Target, the flagellar export chaperone FliS from an unclassified Desulfotomaculum, possibly one domain of the full protein: MVKEQITSYAQNKVTTAPPEKLVLMLYEEALNFIAQAKQALEAGNLAKTNYFLGCSQKILNELRASLNFEAGEIAFNLERIYEYLNFRLMQANVKKDAKVLTEVVELLTEIKGAWAKSACKLSS
Starting binder, a minibinder of 76 residues: QDLDFDLAALVQTDEGIDIAVAVFRHLPPERQRRQIRSLREARRSGRVSAERFARALERLEPYLDPEARREVEAFL

In silico complex, binder last:
């Protein structure tokens, strides 16, 4: 009985991930943490830099864990993209490299825009 | 570790094309050319339909450098 309600709800609204609103909120939260990490790095506060980058990586792990691989090959590509971004955040943290953080922000922002565009089409 | 993705798989849906455009724009030119050659091969082998290929190229075309454009010029 409950199984039928859950299945119908999931099938109608989500193709690869949790509801589009939740996904967009996770992107925004990750970008906010990276922005704070970048500010901390520019101020020489390495403890805060490490903390905020860790927070952003946890968000990317949540995005990766939320992927629905039964929705098609797009989920496998998104998984590879999230793994790449996590690696680049780790690399930026180890090397204290603000340029890498800027590159991550640019790519995440573009992917977020693509999600927002798709969510808009789905809701209209 | 390089940004690795399967453009042919992404272009199978409109949502995937949106993602493909986003990540494609962040590749250096040589990597963009490699992805375009791979997409062309996927079209030739039938893995990507003519319709999906055309829709993807329409969206990617503004970002193609001259060499990448030549790889798919016959289809534009």

FliS is known as the chaperone that holds flagellin before its export. The site lay on target helices, along two stretches: E73, I74, N77, L78, R80, I81, Y84 and F87 on one, and E106, L107, E110, I111, A114, W115, K117, S118 and K121 on the other. It mixed greasy side chains with charges of both signs. All structures and binding outcomes described here were computed, not measured in a laboratory.

In the starting model, the binder's N-terminal loop ran along the first stretch, with Q1 against F87 and L3 against I81 and Y84. The backbone of D6 hydrogen-bonded to N77, although its acidic side chain sat near acidic E73. In the binder's first helix, A9 met E73 and L10 met I74 and N77. Its second helix carried much of the rest: D18 paired with K117, I19 lay on L78, A22 and V23 reached the I111 region, and R25 paired with E110. From a later loop, R47 paired with E73.

The first variant carried one edit, F to Y at position 5. F5 sat in the N-terminal loop and made only light contact with target N77 and R80. The edit kept the aromatic ring and added a hydroxyl. The variant was expected to be a much weaker binder, and the starting design remained the best design so far. The model could not settle on a placement for the complex, so there were no new contacts to read. The added polar group may have suited this spot poorly, but that is only an inference.

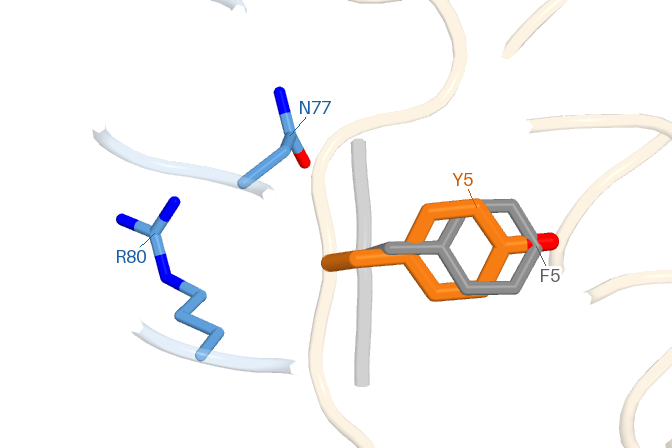
F5Y beside target residues N77 and R80, with the old side chain in gray, the new one in orange and the target in blue. Dashes in these pictures mark polar contacts in a single prediction; the text follows the consensus of the predictions, so the two can differ.

Next came A to R at position 9, in the binder's first helix. A9 was a small residue resting against target E73. On charge alone, an arginine facing a glutamate looks attractive. The predicted effect was strongly negative, and the edit was not kept. No reliable pose came back, so a pairing with E73 could not be confirmed. Arginine's much greater size, where alanine had fitted closely, is a likely reason.

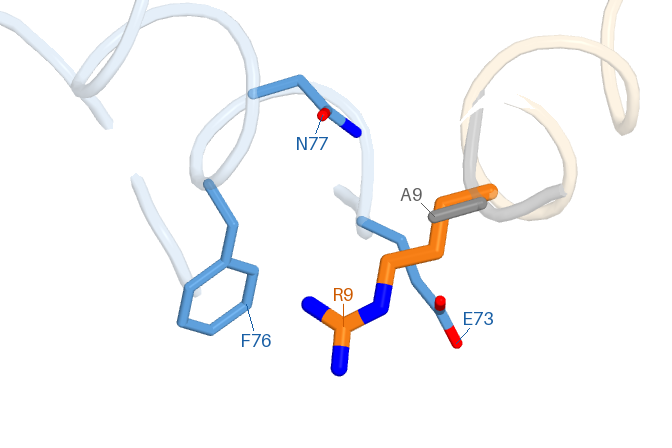
A9R in the first helix, with target residues E73, F76 and N77.

The third variant changed D to E at position 4, in the N-terminal loop. D4 lightly touched target R80, and the edit kept the negative charge while lengthening the side chain. It was predicted to be tolerated, with binding about level, so the best design so far stayed in place. E4 still touched R80 only lightly, while the unedited E15 of the binder came to rest against target S118. The retained charge probably explains why so little changed.

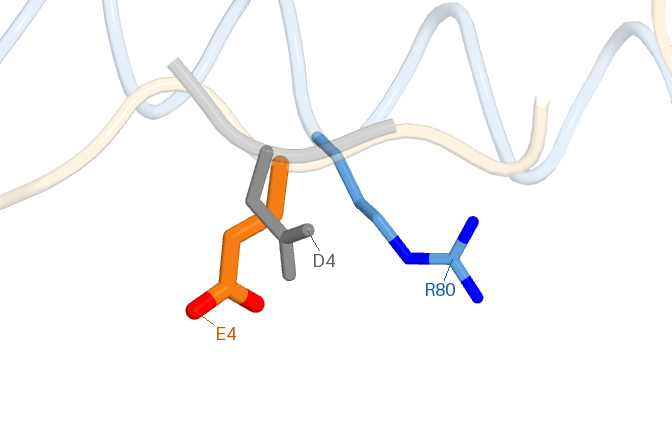
D4E in the N-terminal loop, near target residue R80.

The edit at position 10 was L to Y. L10, in the first helix, lay against target I74 and N77, a greasy residue meeting one greasy and one polar neighbor. By the model, the variant was far less likely to bind, and L10 was retained. The complex had no dependable predicted arrangement, leaving the tyrosine's contacts unknown. A bulkier ring with a polar end may not have fitted the space that leucine had filled.

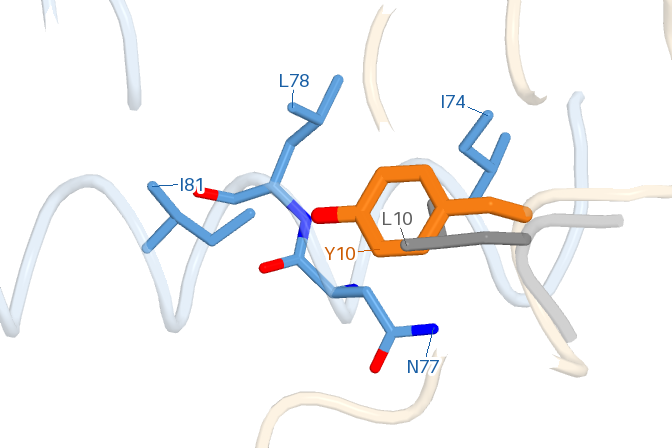
L10Y in the first helix, with target residues I74, N77, L78 and I81.

Two edits were then made together: D to W at position 2 and E to N at position 15. D2, in the loop, brushed target Y84. E15, in the second helix, lightly touched I74, S118 and L122. The pair was predicted to be severely damaging, and neither edit was carried forward. The model again lacked confidence in any pose. One edit introduced a large aromatic and the other removed a charge, but the result could not be assigned to either.

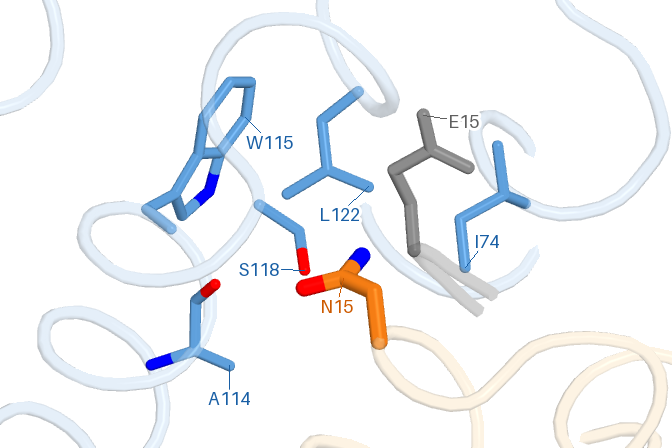
E15N in the second helix, with target residues I74, A114, W115, S118 and L122.

Another double variant combined H to R at position 26 with R to N at position 59. H26, in the second helix, lay against target E106, L107 and E110. R59, in the fourth helix, sat near K117, placing two positive charges close together. The predicted effect was strongly positive, and this variant became the best design so far, with R26 and N59 carried forward. R26 now formed a salt bridge with E110 and still touched L107, while N59 had no steady contact. I19 moved onto I111, although L3 lost I81 and both A22 and V23 lost I111. Better charge matching was a plausible reason, but the two edits were not separated.

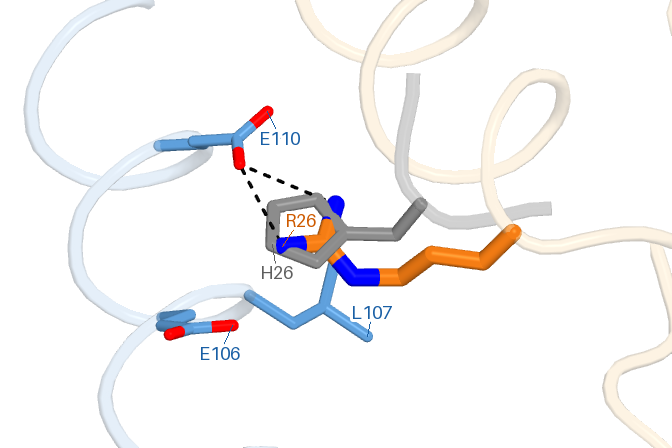
H26R in the second helix, with target residues E106, L107 and E110.

From this new base, L to A at position 10 was combined with I to Y at position 19. L10 still met I74 and N77, while I19, in the second helix, rested on I111. The variant was expected to be a weaker binder, by a plain margin, and was set aside. Y19 spread over I74, L78, I111, A114 and W115, but A10 kept only a light touch on N77. L3 regained I81, and F5 reached N77 and I81. In exchange, R47 lost its salt bridge with E73, though D6 also moved clear of that like charge. The shortened side chain at position 10 and the lost charge pair could both have contributed; the edits were not tested apart here.

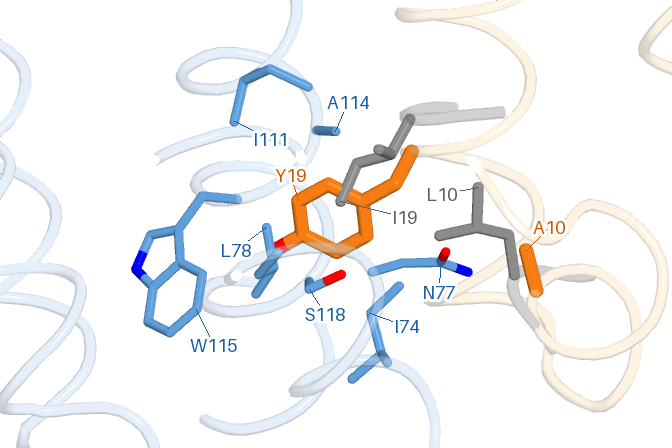
L10A and I19Y, with target residues I74, N77, L78, I111, A114, W115 and S118.

The next pair was Q to V at position 1 and R to H at position 26. Q1, at the start of the loop, lay against F87, and R26 held its salt bridge with E110 while touching L107. The model rated the variant far less likely to bind, so Q1 and R26 both stayed. V1 touched Y84 as well as F87, but H26 kept only L107, and I19 lost I111. Losing the charge pair with E110 was a reasonable suspect, though the edit at position 1 prevented a clean assignment.

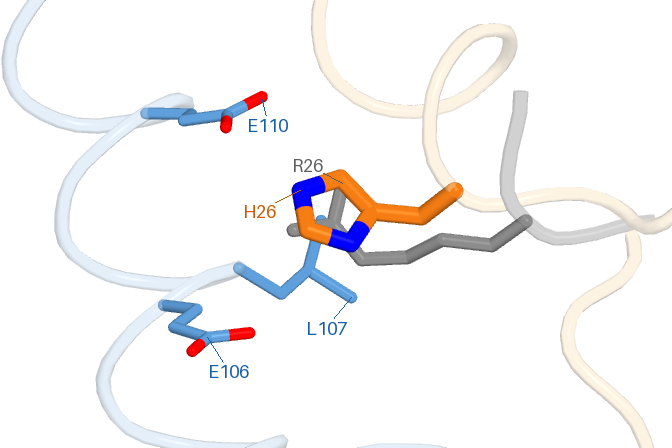
R26H in the second helix, with target residues E106, L107 and E110.

Position 26 was then edited alone, from R to P. The starting point was again the arginine that touched L107 and paired with E110. This variant was predicted to bind much more weakly, and the arginine was kept. P26 had no steady target contact. I19 also lost I111, while L3 picked up I81. Proline carries no charge to replace the salt bridge and tends to disrupt helices, so either effect could have contributed.

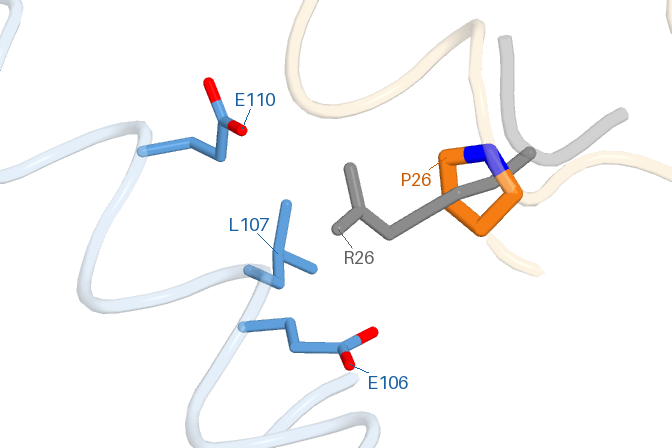
R26P in the second helix, with target residues E106, L107 and E110.

At position 15, E was changed to Q. In the best design so far, E15 rested on target S118 from the second helix. The edit removed a negative charge but nearly preserved the side chain's size. The predicted effect was neutral, and E15 remained in the carried design. Q15 kept S118 and added A114. The negative charge therefore seemed to matter little here, since E15 had no salt bridge to lose.

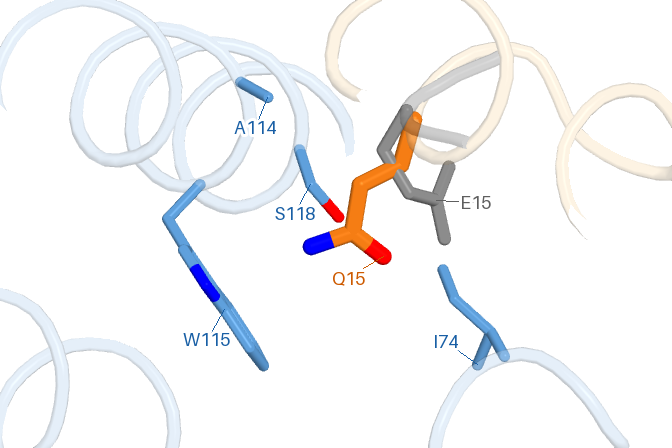
E15Q in the second helix, with target residues I74, A114, W115 and S118.

Two second-helix edits followed: D to F at position 14 and R to Y at position 25. D14 lightly touched K121, an oppositely charged residue, while R25 formed a salt bridge with E110. Together they were predicted to be highly damaging, and neither was adopted. F14 lost steady contact with the target. Y25 stayed against E110 and made a hydrogen bond to it, but could not supply arginine's positive charge. That loss may have mattered, although the pair did not show how much each edit contributed.

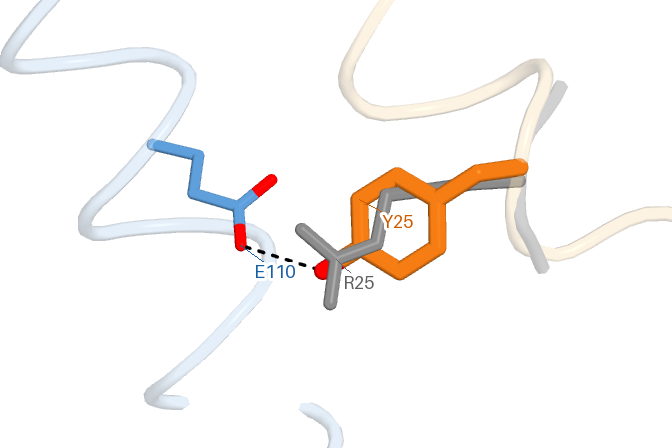
R25Y in the second helix, with target residue E110.

The following variant changed G to M at position 16. G16 sat in the second helix and just touched I74, so a longer, greasy side chain offered more contact with a greasy neighbor. Binding was nevertheless predicted to be much weaker, and the glycine was retained. M16 did lie against I74, as its chemistry would suggest. The contacts did not explain the large loss; crowding from the added bulk was possible, but not shown.

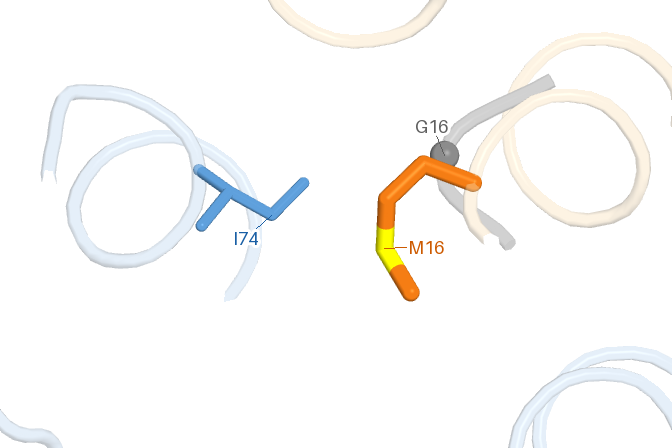
G16M in the second helix, with target residue I74.

I to L at position 19 was a subtler edit, keeping a greasy side chain of the same size but with a different shape. I19 had been lying against I111. The model judged the variant far less likely to bind, and I19 was kept. L19 touched I74, L78, I81 and I111, more of the greasy surface than before. R26 also gained a salt bridge with E106 and a side-chain hydrogen bond to that residue's backbone. These apparent gains did not account for the outcome, which was left unexplained.

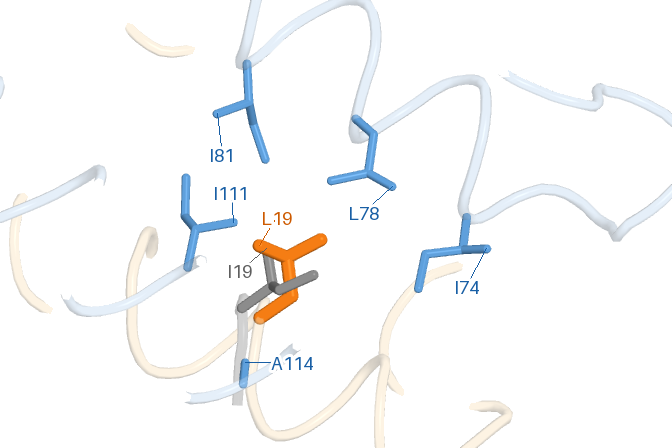
I19L in the second helix, with target residues I74, L78, I81, I111 and A114.

Two arginines were edited next: R to W at position 25 and R to H at position 47. R25 paired with E110 from the second helix, and R47 paired with E73 from a loop. The combination was expected to be a far weaker binder, and both arginines remained. Neither W25 nor H47 made steady target contact, and R26 also lost its salt bridge with E110. L3 gained L107, A22 gained I111, and I19 exchanged I111 for L78. The loss of several charge pairs was a likely cause, but the two edits could not be ranked.

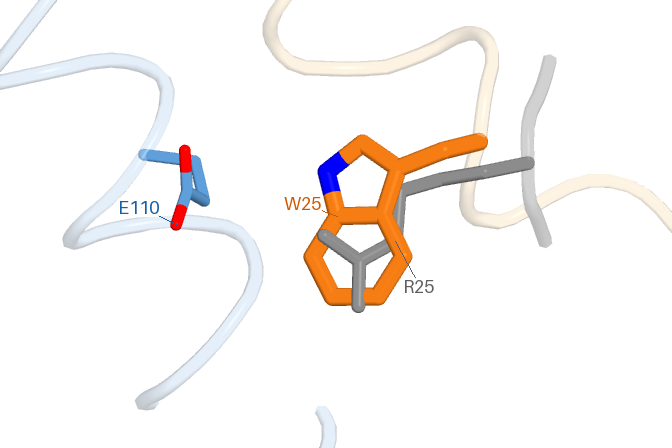
R25W in the second helix, with target residue E110.

The edit D to V at position 18 tested another charged residue in the second helix. D18 lay against A114 and formed a salt bridge with K117. The variant was predicted to be tolerated, about level with the best design so far, which kept D18. V18 held the contact with A114 but gave up the charge pair. The greasy contact may have offset that loss, in keeping with valine's nonpolar character.

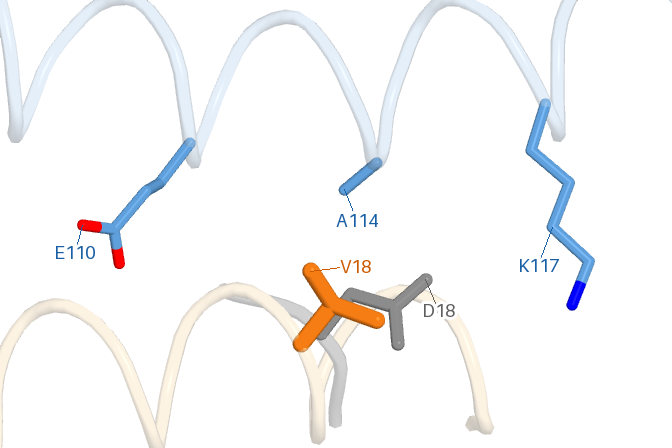
D18V in the second helix, with target residues E110, A114 and K117.

Position 15 was edited again, this time from E to F. E15 still rested on S118, near a greasy patch of the target. The change was predicted to be advantageous, by a plain margin, and the variant became the best design so far, with F15 carried forward. F15 lay against I74, A114 and W115 and no longer held the S118 contact. A large aromatic side chain probably suited those mostly greasy neighbors better than a charged one.

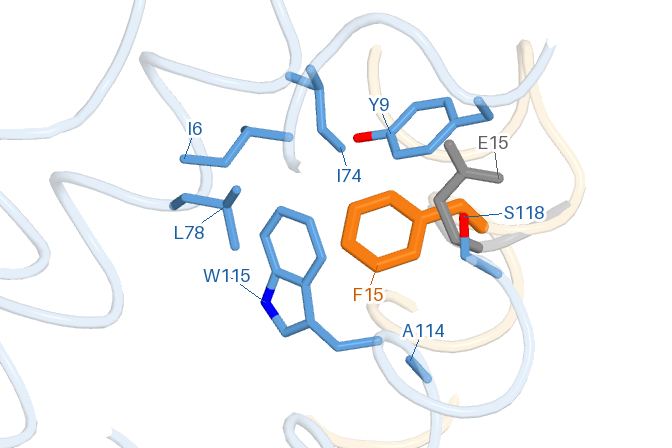
E15F in the second helix, with target residues I6, Y9, I74, L78, A114, W115 and S118.

With F15 in place, two loop edits were made together: L to P at position 3 and F to N at position 5. L3 lay against Y84, while F5 lightly touched N77 and R80. The predicted effect was strongly negative, and L3 and F5 were kept. No trustworthy pose emerged for the variant. Both edits removed a large greasy side chain, which may have weakened the loop's hold, but their separate effects were unknown.

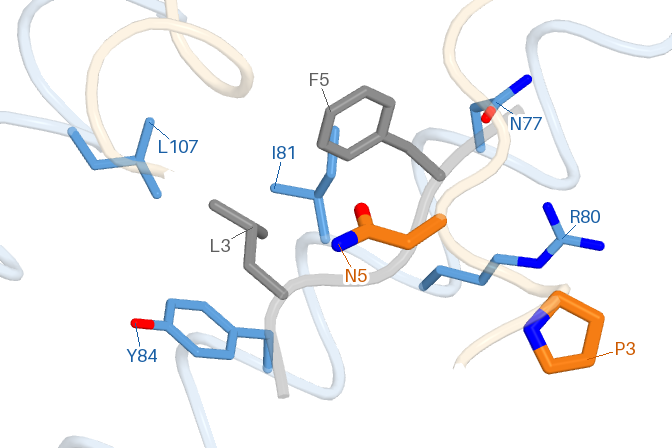
L3P and F5N, with the variant laid onto the earlier design's pose near target residues N77, R80, I81, Y84 and L107.

The overall best was therefore the variant with F15, which also carried R26 and N59. It was predicted to be a far stronger binder than the starting design, and its modelled interface was confident.
Final binder: QDLDFDLAALVQTDFGIDIAVAVFRRLPPERQRRQIRSLREARRSGRVSAERFARALENLEPYLDPEARREVEAFL

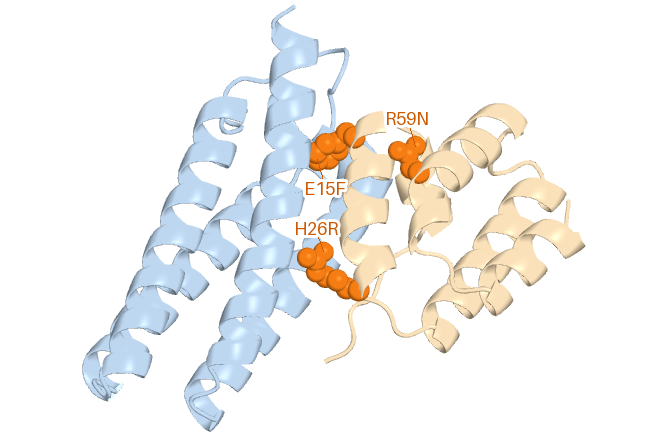
The whole final complex, with the target in pale blue, the binder in pale orange and the side chains that differ from the start shown as orange spheres.

For this target, the predictions favored a second binder helix that joined greasy contact to well-placed positive charge. Position 15 gave the clearest lesson: F, set against I74, A114 and W115, was preferred to E, while Q was about level with E. N was tested there only beside D2W, so its own effect stayed open. Position 19 favored I over L, though the contacts did not say why; Y fell short only in company with L10A. At position 16, the predictions favored keeping G, even though M gained contact.

The acidic residue E110 appeared to want arginines at 25 and 26. Replacing R26 with P alone was strongly unfavorable, while the evidence against H26 and against Y or W at 25 came from paired edits. R47, facing E73, also looked worth keeping, with the same caution. D18 could pair with K117, but V was tolerated there, so that charge was not essential by prediction.

Along the first stretch, the predictions favored small A9 by E73, L10 against I74 and N77, and F5 near N77 and R80. R9, Y10 and Y5 were each strongly disfavored alone. L3 against Y84 seemed useful, though P3 was tried only with N5. At position 4, D and E served about equally near R80.

The predictions advised against bulk at positions 9 and 16, proline at position 26, and giving up the arginines that face E110. They also warned against judging an edit by added contacts alone: M16 and L19 both touched more of the target, yet both were predicted to bind far more weakly.